# Fitting a minibinder to peptide deformylase

How does a small helical protein grip a surface that mixes greasy side chains, exposed backbone and many carboxylates? Burying the greasy parts is favorable, but polar groups that give up their water need new partners. That is the problem posed by this site on bacterial peptide deformylase.

Target: MRHKEIRVFPDPVLREKAQEVKRFDEGIREVIQRMRRIMQEAEGIGLAAPQIGILQRIIVGDTGEERVAIVNPEILQAEGEDVMEEGCLSIPGVYIEIRRPTWIKVRGIDENGDEREWEIEGLLARVVQHEIDHLNGTLIVDYLSAREYMRFQREYDRLMKDEES

Starting binder: MTREERLERFYRSRDYRRKLRVAAYEIFHALRKRKNGKLDEEDRKLYEKVERRLGKDGLELILDILEGGEEEFHKYFALYF

Predicted starting complex, target first:
């Protein structure tokens, strides 16, 4: 499942805060198109621009039934909660239960360059929140306790050594 | 259909795989919320929705893989957000 264009933990780019897109232009459309292609090739349901080394506030999601691309996403409201297991294309082989709101209201710029608000619930809401975390340098492993993080790091180091062999 | 035939079907279409993985994850999540209980009405409705979307063979592949445990489930159906 490892895609050559996707940055993987502990790549420092994953910890940096992505910058606001100041001007929506054809370059931004090209980034969105590239992100969708990479997400599809890696068979993920979400992707944030920092995961391909682009420190801009751009996310995409595609659950099969719904898809979205949002530039400068901002959560305005969030309600409900559920705990579900999440994997991340940038941390292969790691699956973490995370409590998140089940419904969100999000503002941003769509792939046509128009400002919009979205009301999203369920799986896509979780995807969008996961991707927004990436824009802020937050990874799913940040939801672990200190003890859980130490166990994760040992297991991940083993997984990455086996992959290199 | 055999498991091998269902897996071949699974690999034929990226769109089918994505839909199947999402459905499998919904079932996986529902099962983890129950301790050791039997199917409840909510679970039955979920299985019926999955069967409508993906056919009996899709649902049977999901349930077969789930019987193999979490490692088996992650091998085929892990969702990457």

Every structure and outcome here is a computer prediction, not a measurement.

The 81-residue binder lays helix 2 across the target, with help from helices 3 and 5, and tucks its tail against target I45, G87 and H130. Each round makes several replacements together in the baseline, the best design so far, so no single replacement can take the credit or blame.

## Round 1

Is the effect of K19->L + Y25->K + H29->F + A78->M on affinity positive, negative or null?

Prediction: Negative.

On binder helix 2, K25 adds a salt bridge to target E85, and L19 reaches target G64. But F29 cannot make histidine's hydrogen bonds to target D82 and the V83 backbone. In the tail, M78 touches target Y95 as alanine does, while the binder's Y80 loses hold of that ring.

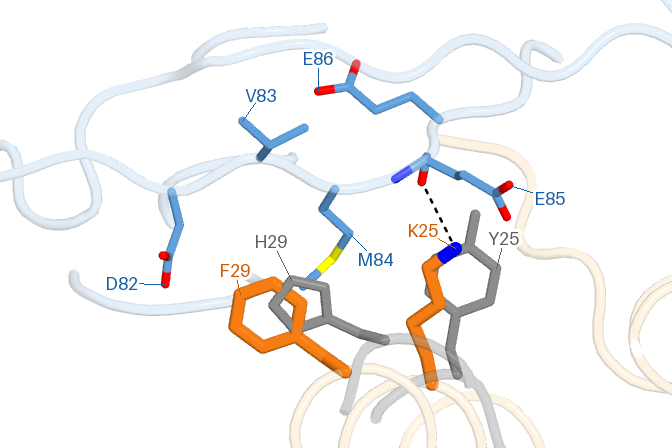
Y25->K and H29->F beside target D82 to E86, with old side chains gray, new ones orange and target residues blue. These views use one predicted model apiece and draw its polar contacts as dashes; only those that persist from model to model count as bonds in the text.

## Round 2

Does R21->H + F28->L + R32->E + Y80->R give better affinity than the baseline?

Prediction: No, poorer affinity.

The binder gives up salt bridges from position 21 to target E43 and from position 32 to target E85 and E97, probably a costly loss on so acidic a surface. Its R80 keeps the backbone hydrogen bond to target I45 but loses tyrosine's packing on G87, C88 and Y95.

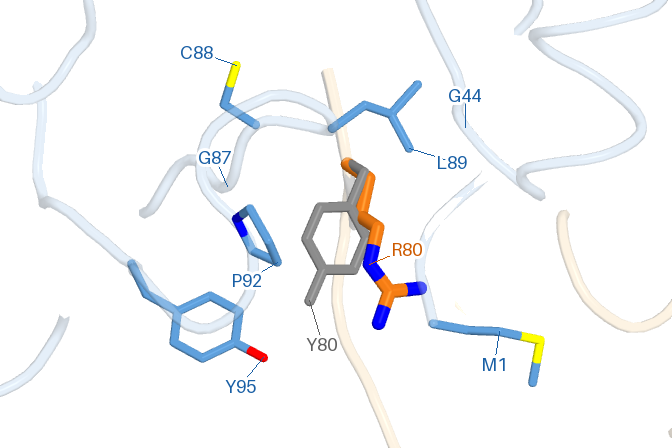
Y80->R near target G87, C88, L89 and Y95.

## Round 3

Does R17->E + R18->E + H74->F weaken or strengthen the association?

Prediction: Weakens it greatly.

The model cannot place this variant reliably, so only the old contacts offer clues. Binder R17 and R18 pair with target E43 and D62, and glutamates would presumably be repelled there. Phenylalanine also cannot make binder H74's hydrogen bond to target E85.

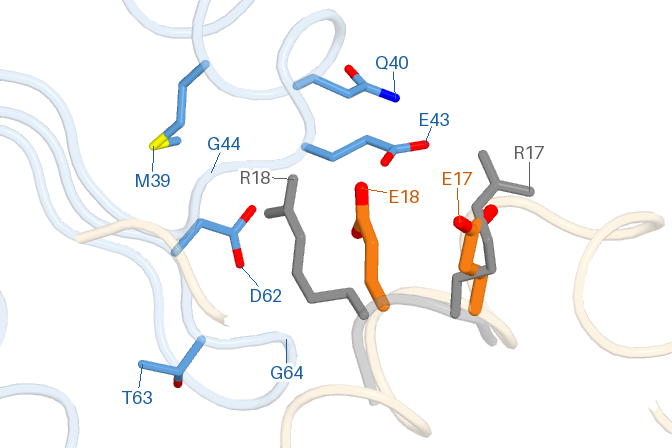
R18->E and R17->E near target E43 and D62.

## Round 4

Would R17->M + R21->W + R53->L + L79->M bind more weakly or more strongly than the baseline?

Prediction: More weakly, most likely.

Binder M17 and W21 rest against target E43 without pairing with its charge, likely a poor trade for the arginines' salt bridges. On helix 3, L53 only grazes target E65. In the tail, M79 keeps target I45 but loses L123.

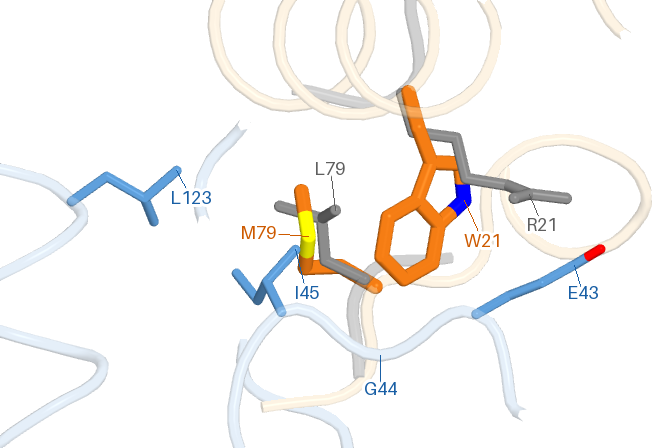
L79->M and R21->W near target E43, I45 and L123.

## Round 5

Would ordering K19->R + F28->R + H74->Y + Y80->P give me a better binder?

Prediction: Yes, a better binder.

Binder R28 forms a salt bridge with target E85, which phenylalanine only brushes. R19 reaches target G64, and Y74 preserves histidine's contacts with target E85 and Y95. The binder's P80 gives up target G87 and Y95 but picks up G44, and may stiffen the tail. Although neighboring L79 loses its backbone hydrogen bond to target G87, this becomes the baseline.

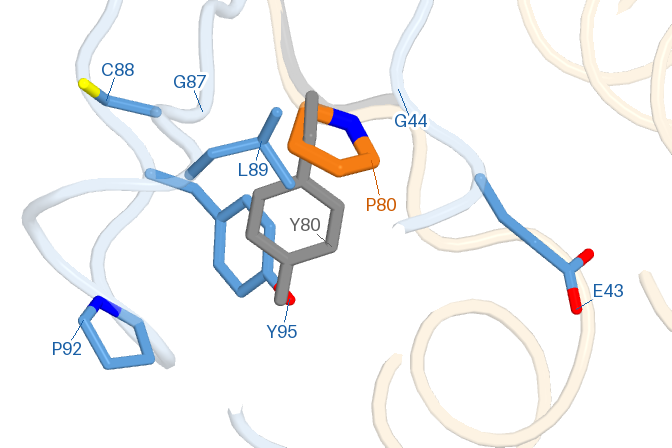
Y80->P near target G44, C88, L89 and Y95.

## Round 6

Is the effect of R28->Y + R32->K + A78->G + P80->Y positive, negative or null?

Prediction: Negative for affinity.

Binder Y28 loses the salt bridge to target E85, while K32 keeps arginine's partners. G78 nearly lets go of target Y95. Tyrosine at binder position 80 regains its broader packing, but replacing proline and adding glycine may leave the tail floppier.

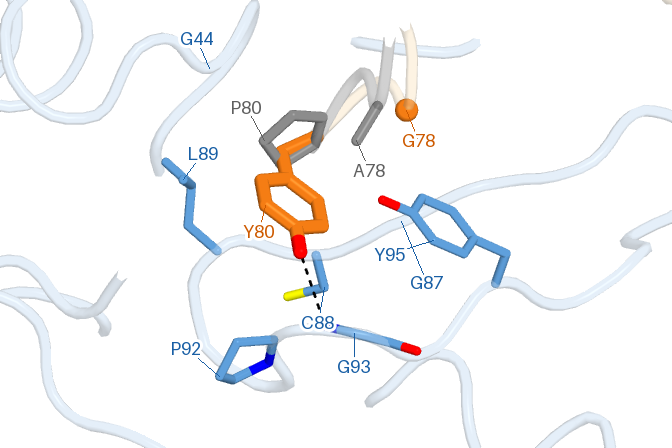
P80->Y and A78->G near target G87, C88, G93 and Y95.

## Round 7

Does R14->E + R18->E + Y25->W improve on the baseline's affinity?

Prediction: No, poorer affinity.

In the baseline, binder R18 donates hydrogen bonds to the backbone of target G44 and D62, which glutamate cannot do. Binder E14 slips away from target Q40, and the R21 salt bridge to target E43 goes too. W25 extends its packing to target Y95, apparently too little to compensate.

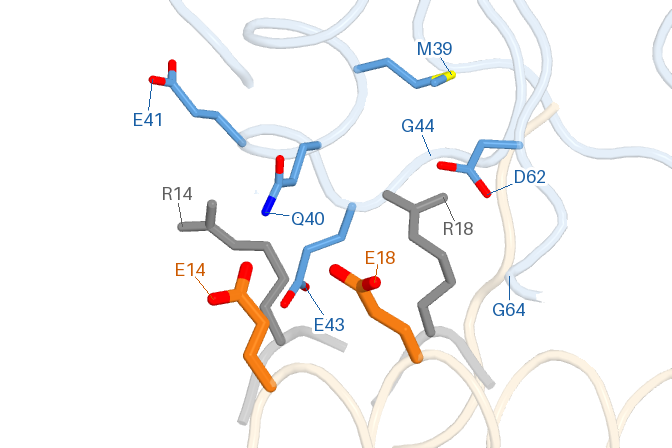
R18->E and R14->E near target Q40, E43, G44 and D62.

## Round 8

Does S13->D + H29->Q + R32->K weaken or strengthen the association?

Prediction: Strengthens it.

Binder Q29 trades a hydrogen bond to target D82 for one to the E85 backbone, and K32 still bridges target E85 and E97. D13 has no lasting target contact. The binder's R17 and R21 now pack on target E43, which may help, though its E70 comes close to the like-charged target E85. All three replacements join the baseline.

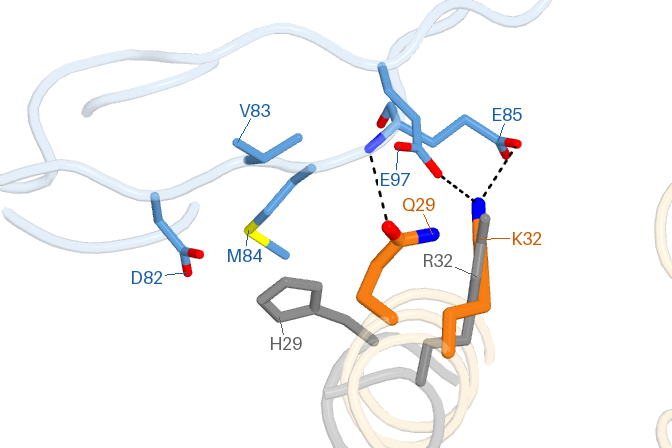
H29->Q and R32->K near target D82, M84, E85 and E97.

## Round 9

Would L39->V + D57->G + F73->Y bind more weakly or more strongly?

Prediction: Probably neither; roughly equal.

These binder positions, in a loop and helices 4 and 5, have no steady contact with the target before or after. The E70 approach to target E85 disappears, but so does F81's backbone hydrogen bond to target H130. The baseline stays.

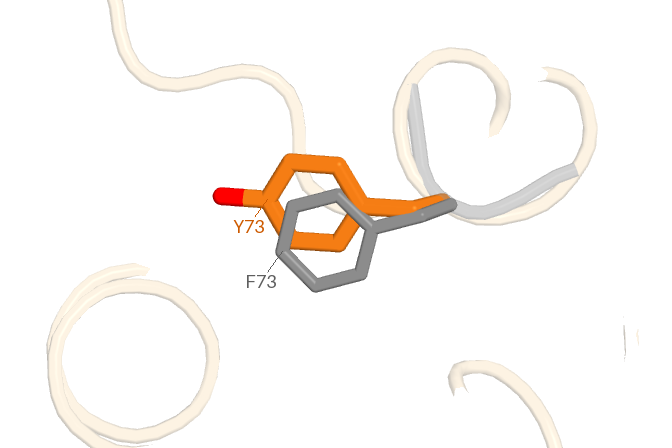
F73->Y, with no target residue close enough to draw.

## Round 10

Would ordering V22->F + A78->F + L79->Y give me a better binder?

Prediction: No, a much worse binder.

Binder F22 spreads from target T63 to E65 and L123, F78 adds target E85 through G87, and Y79 stays on target I45. Yet binder R17 and R21 stop packing on target E43, and Y25 loses its hydrogen bond to the E85 backbone. The rings may be wedging helix 2 out of position.

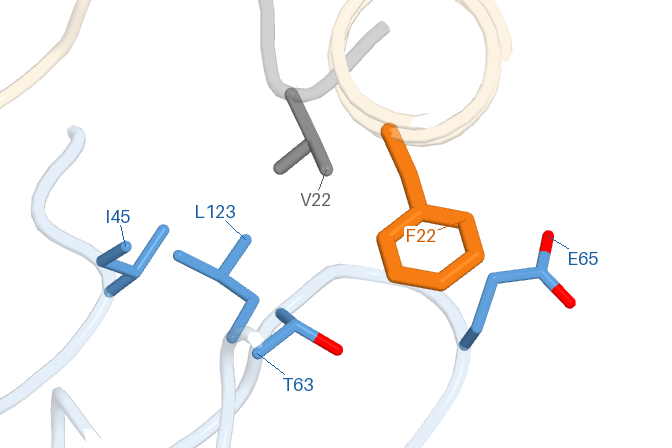
V22->F near target T63, E65 and L123.

## Round 11

Is the effect of R17->E + E26->Q + K33->L + R53->P on affinity positive, negative or null?

Prediction: Strongly negative.

Binder E17 faces target E43 with the same charge, replacing attraction with repulsion. L33 and P53 drop salt bridges to target D82 and E65, and proline may also distort helix 3. Binder position 26 only skims target L123 either way.

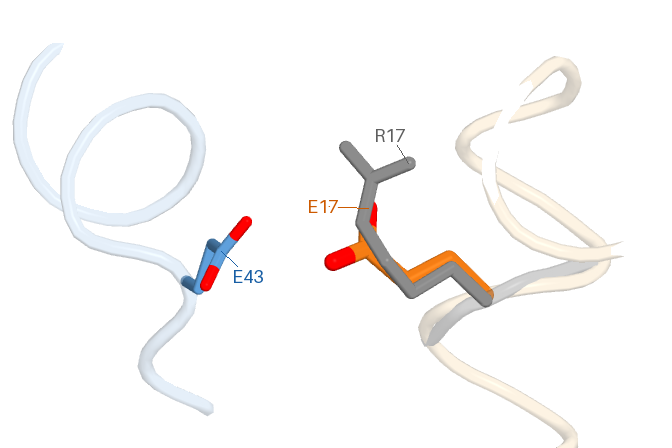
R17->E beside target E43.

## Round 12

Does V22->Y + Q29->N + K32->N + A78->F give better affinity than the baseline?

Prediction: No, far poorer affinity.

Binder N29 keeps glutamine's contacts, but short, neutral N32 cannot form salt bridges with target E85 and E97. Y22 shifts from target T63 to L123, and F78 adds target G87. Binder R18 loses target G44 and G64 while pairing with D62, again suggesting that bulky rings reseat the helix.

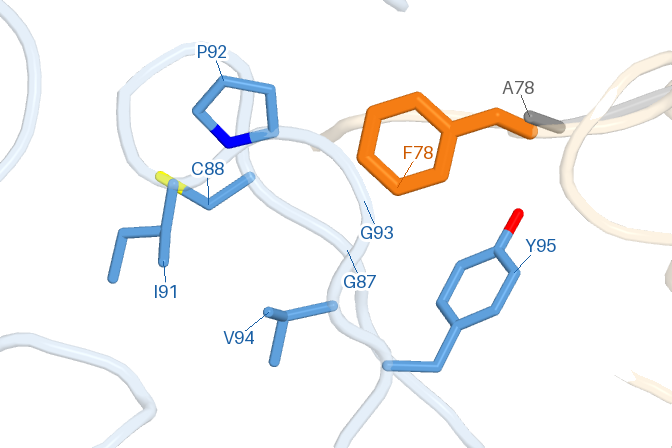
A78->F near target G87 and Y95.

## Round 13

Does R14->P + Q29->M + R53->F weaken or strengthen the association?

Prediction: Does neither.

Binder R14 is already marginal, so P14 loses little. M29 swaps the hydrogen bond to target E85's backbone for packing and keeps M84. F53 abandons target E65, but the binder's K49 takes up that salt bridge, perhaps covering the loss. The baseline stays.

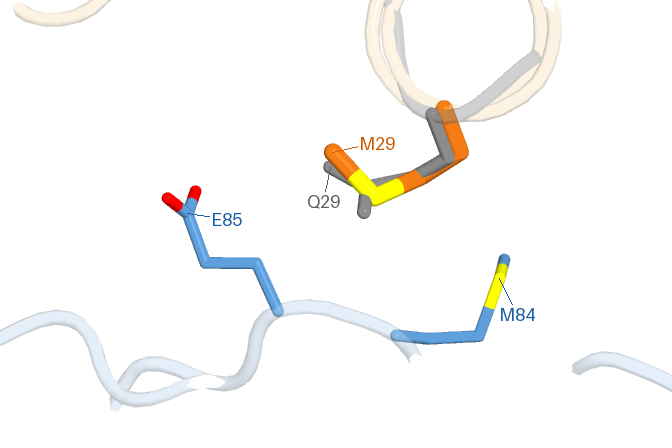
Q29->M beside target M84 and E85.

## Round 14

Would K33->R + Y74->K + P80->D bind more weakly or more strongly?

Prediction: More weakly, most likely.

Binder R33 keeps the salt bridge to target D82. K74 gains one to target E85 but gives up the ring's packing on E85 and Y95. D80 adds a hydrogen bond to the backbone of target C88, yet puts a charge beside L89, where shedding water may be costly.

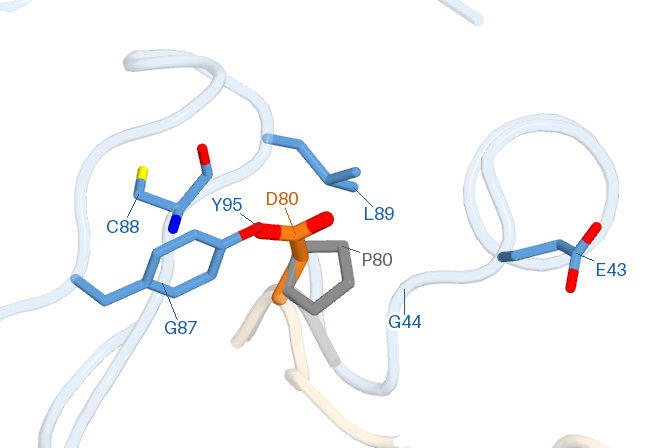
P80->D near target G87, C88 and L89.

## Round 15

Would ordering R17->Y + R21->E + A78->M + P80->A give me a better binder?

Prediction: No, a much worse binder.

Binder Y17 leaves target E43 and E21 confronts it with a like charge, a probable penalty even though R14 steps in to pair with it. In the tail, M78 finds nothing beyond target Y95, and A80 loses proline's contact with target G44.

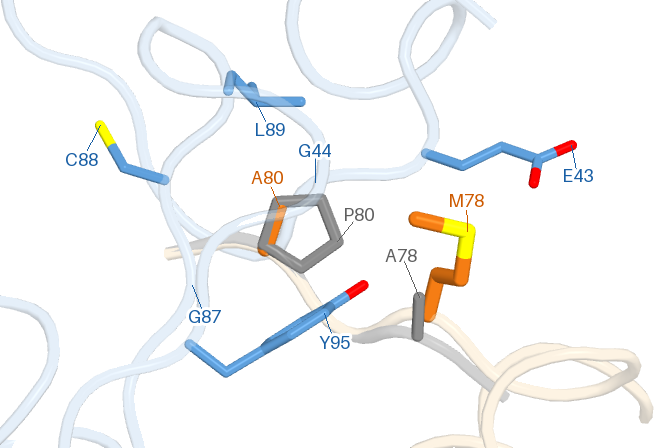
P80->A and A78->M near target G44, C88, L89 and Y95.

## What this target wants

The best design is the round 8 baseline, carrying S13->D + K19->R + F28->R + H29->Q + R32->K + H74->Y + Y80->P. It is predicted to bind far better than the start, with a confidently modelled interface.

Final binder: MTREERLERFYRDRDYRRRLRVAAYEIRQALKKRKNGKLDEEDRKLYEKVERRLGKDGLELILDILEGGEEEFYKYFALPF

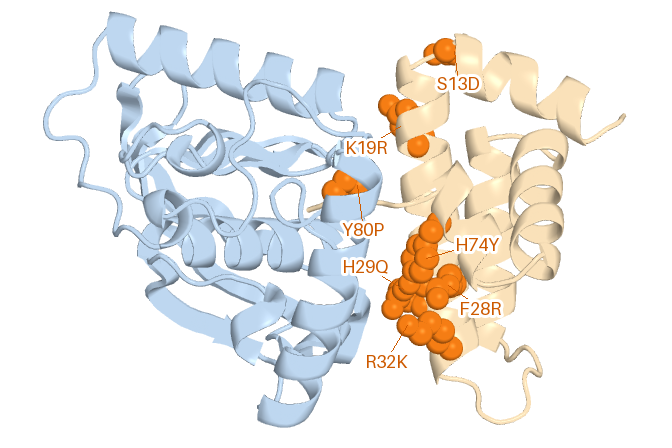
The final complex, with the target pale blue, the binder pale orange and side chains that differ from the start as orange spheres.

The predictions favor positive charge along binder helix 2: R17 and R21 for target E43, R18 for the G44 and D62 backbone, R28 and K32 around E85 and E97, and a basic residue at 33 for D82. Binder Y25 and glutamine or methionine at 29 cover target M84, while R14 and R53 look dispensable.

They also favor an aromatic hydrogen-bonding residue at binder position 74, facing target E85 and Y95, and a tail of A78, L79, P80 and F81. That last residue nestles among target I45, L123, V127 and H130, though no round tests replacing it.

The changes to avoid, judging from these combined replacements, are acids at binder positions 17, 18, 21 and 32, charges at 80, and bulky side chains at 22 and 78, where extra contact comes with much weaker predicted binding.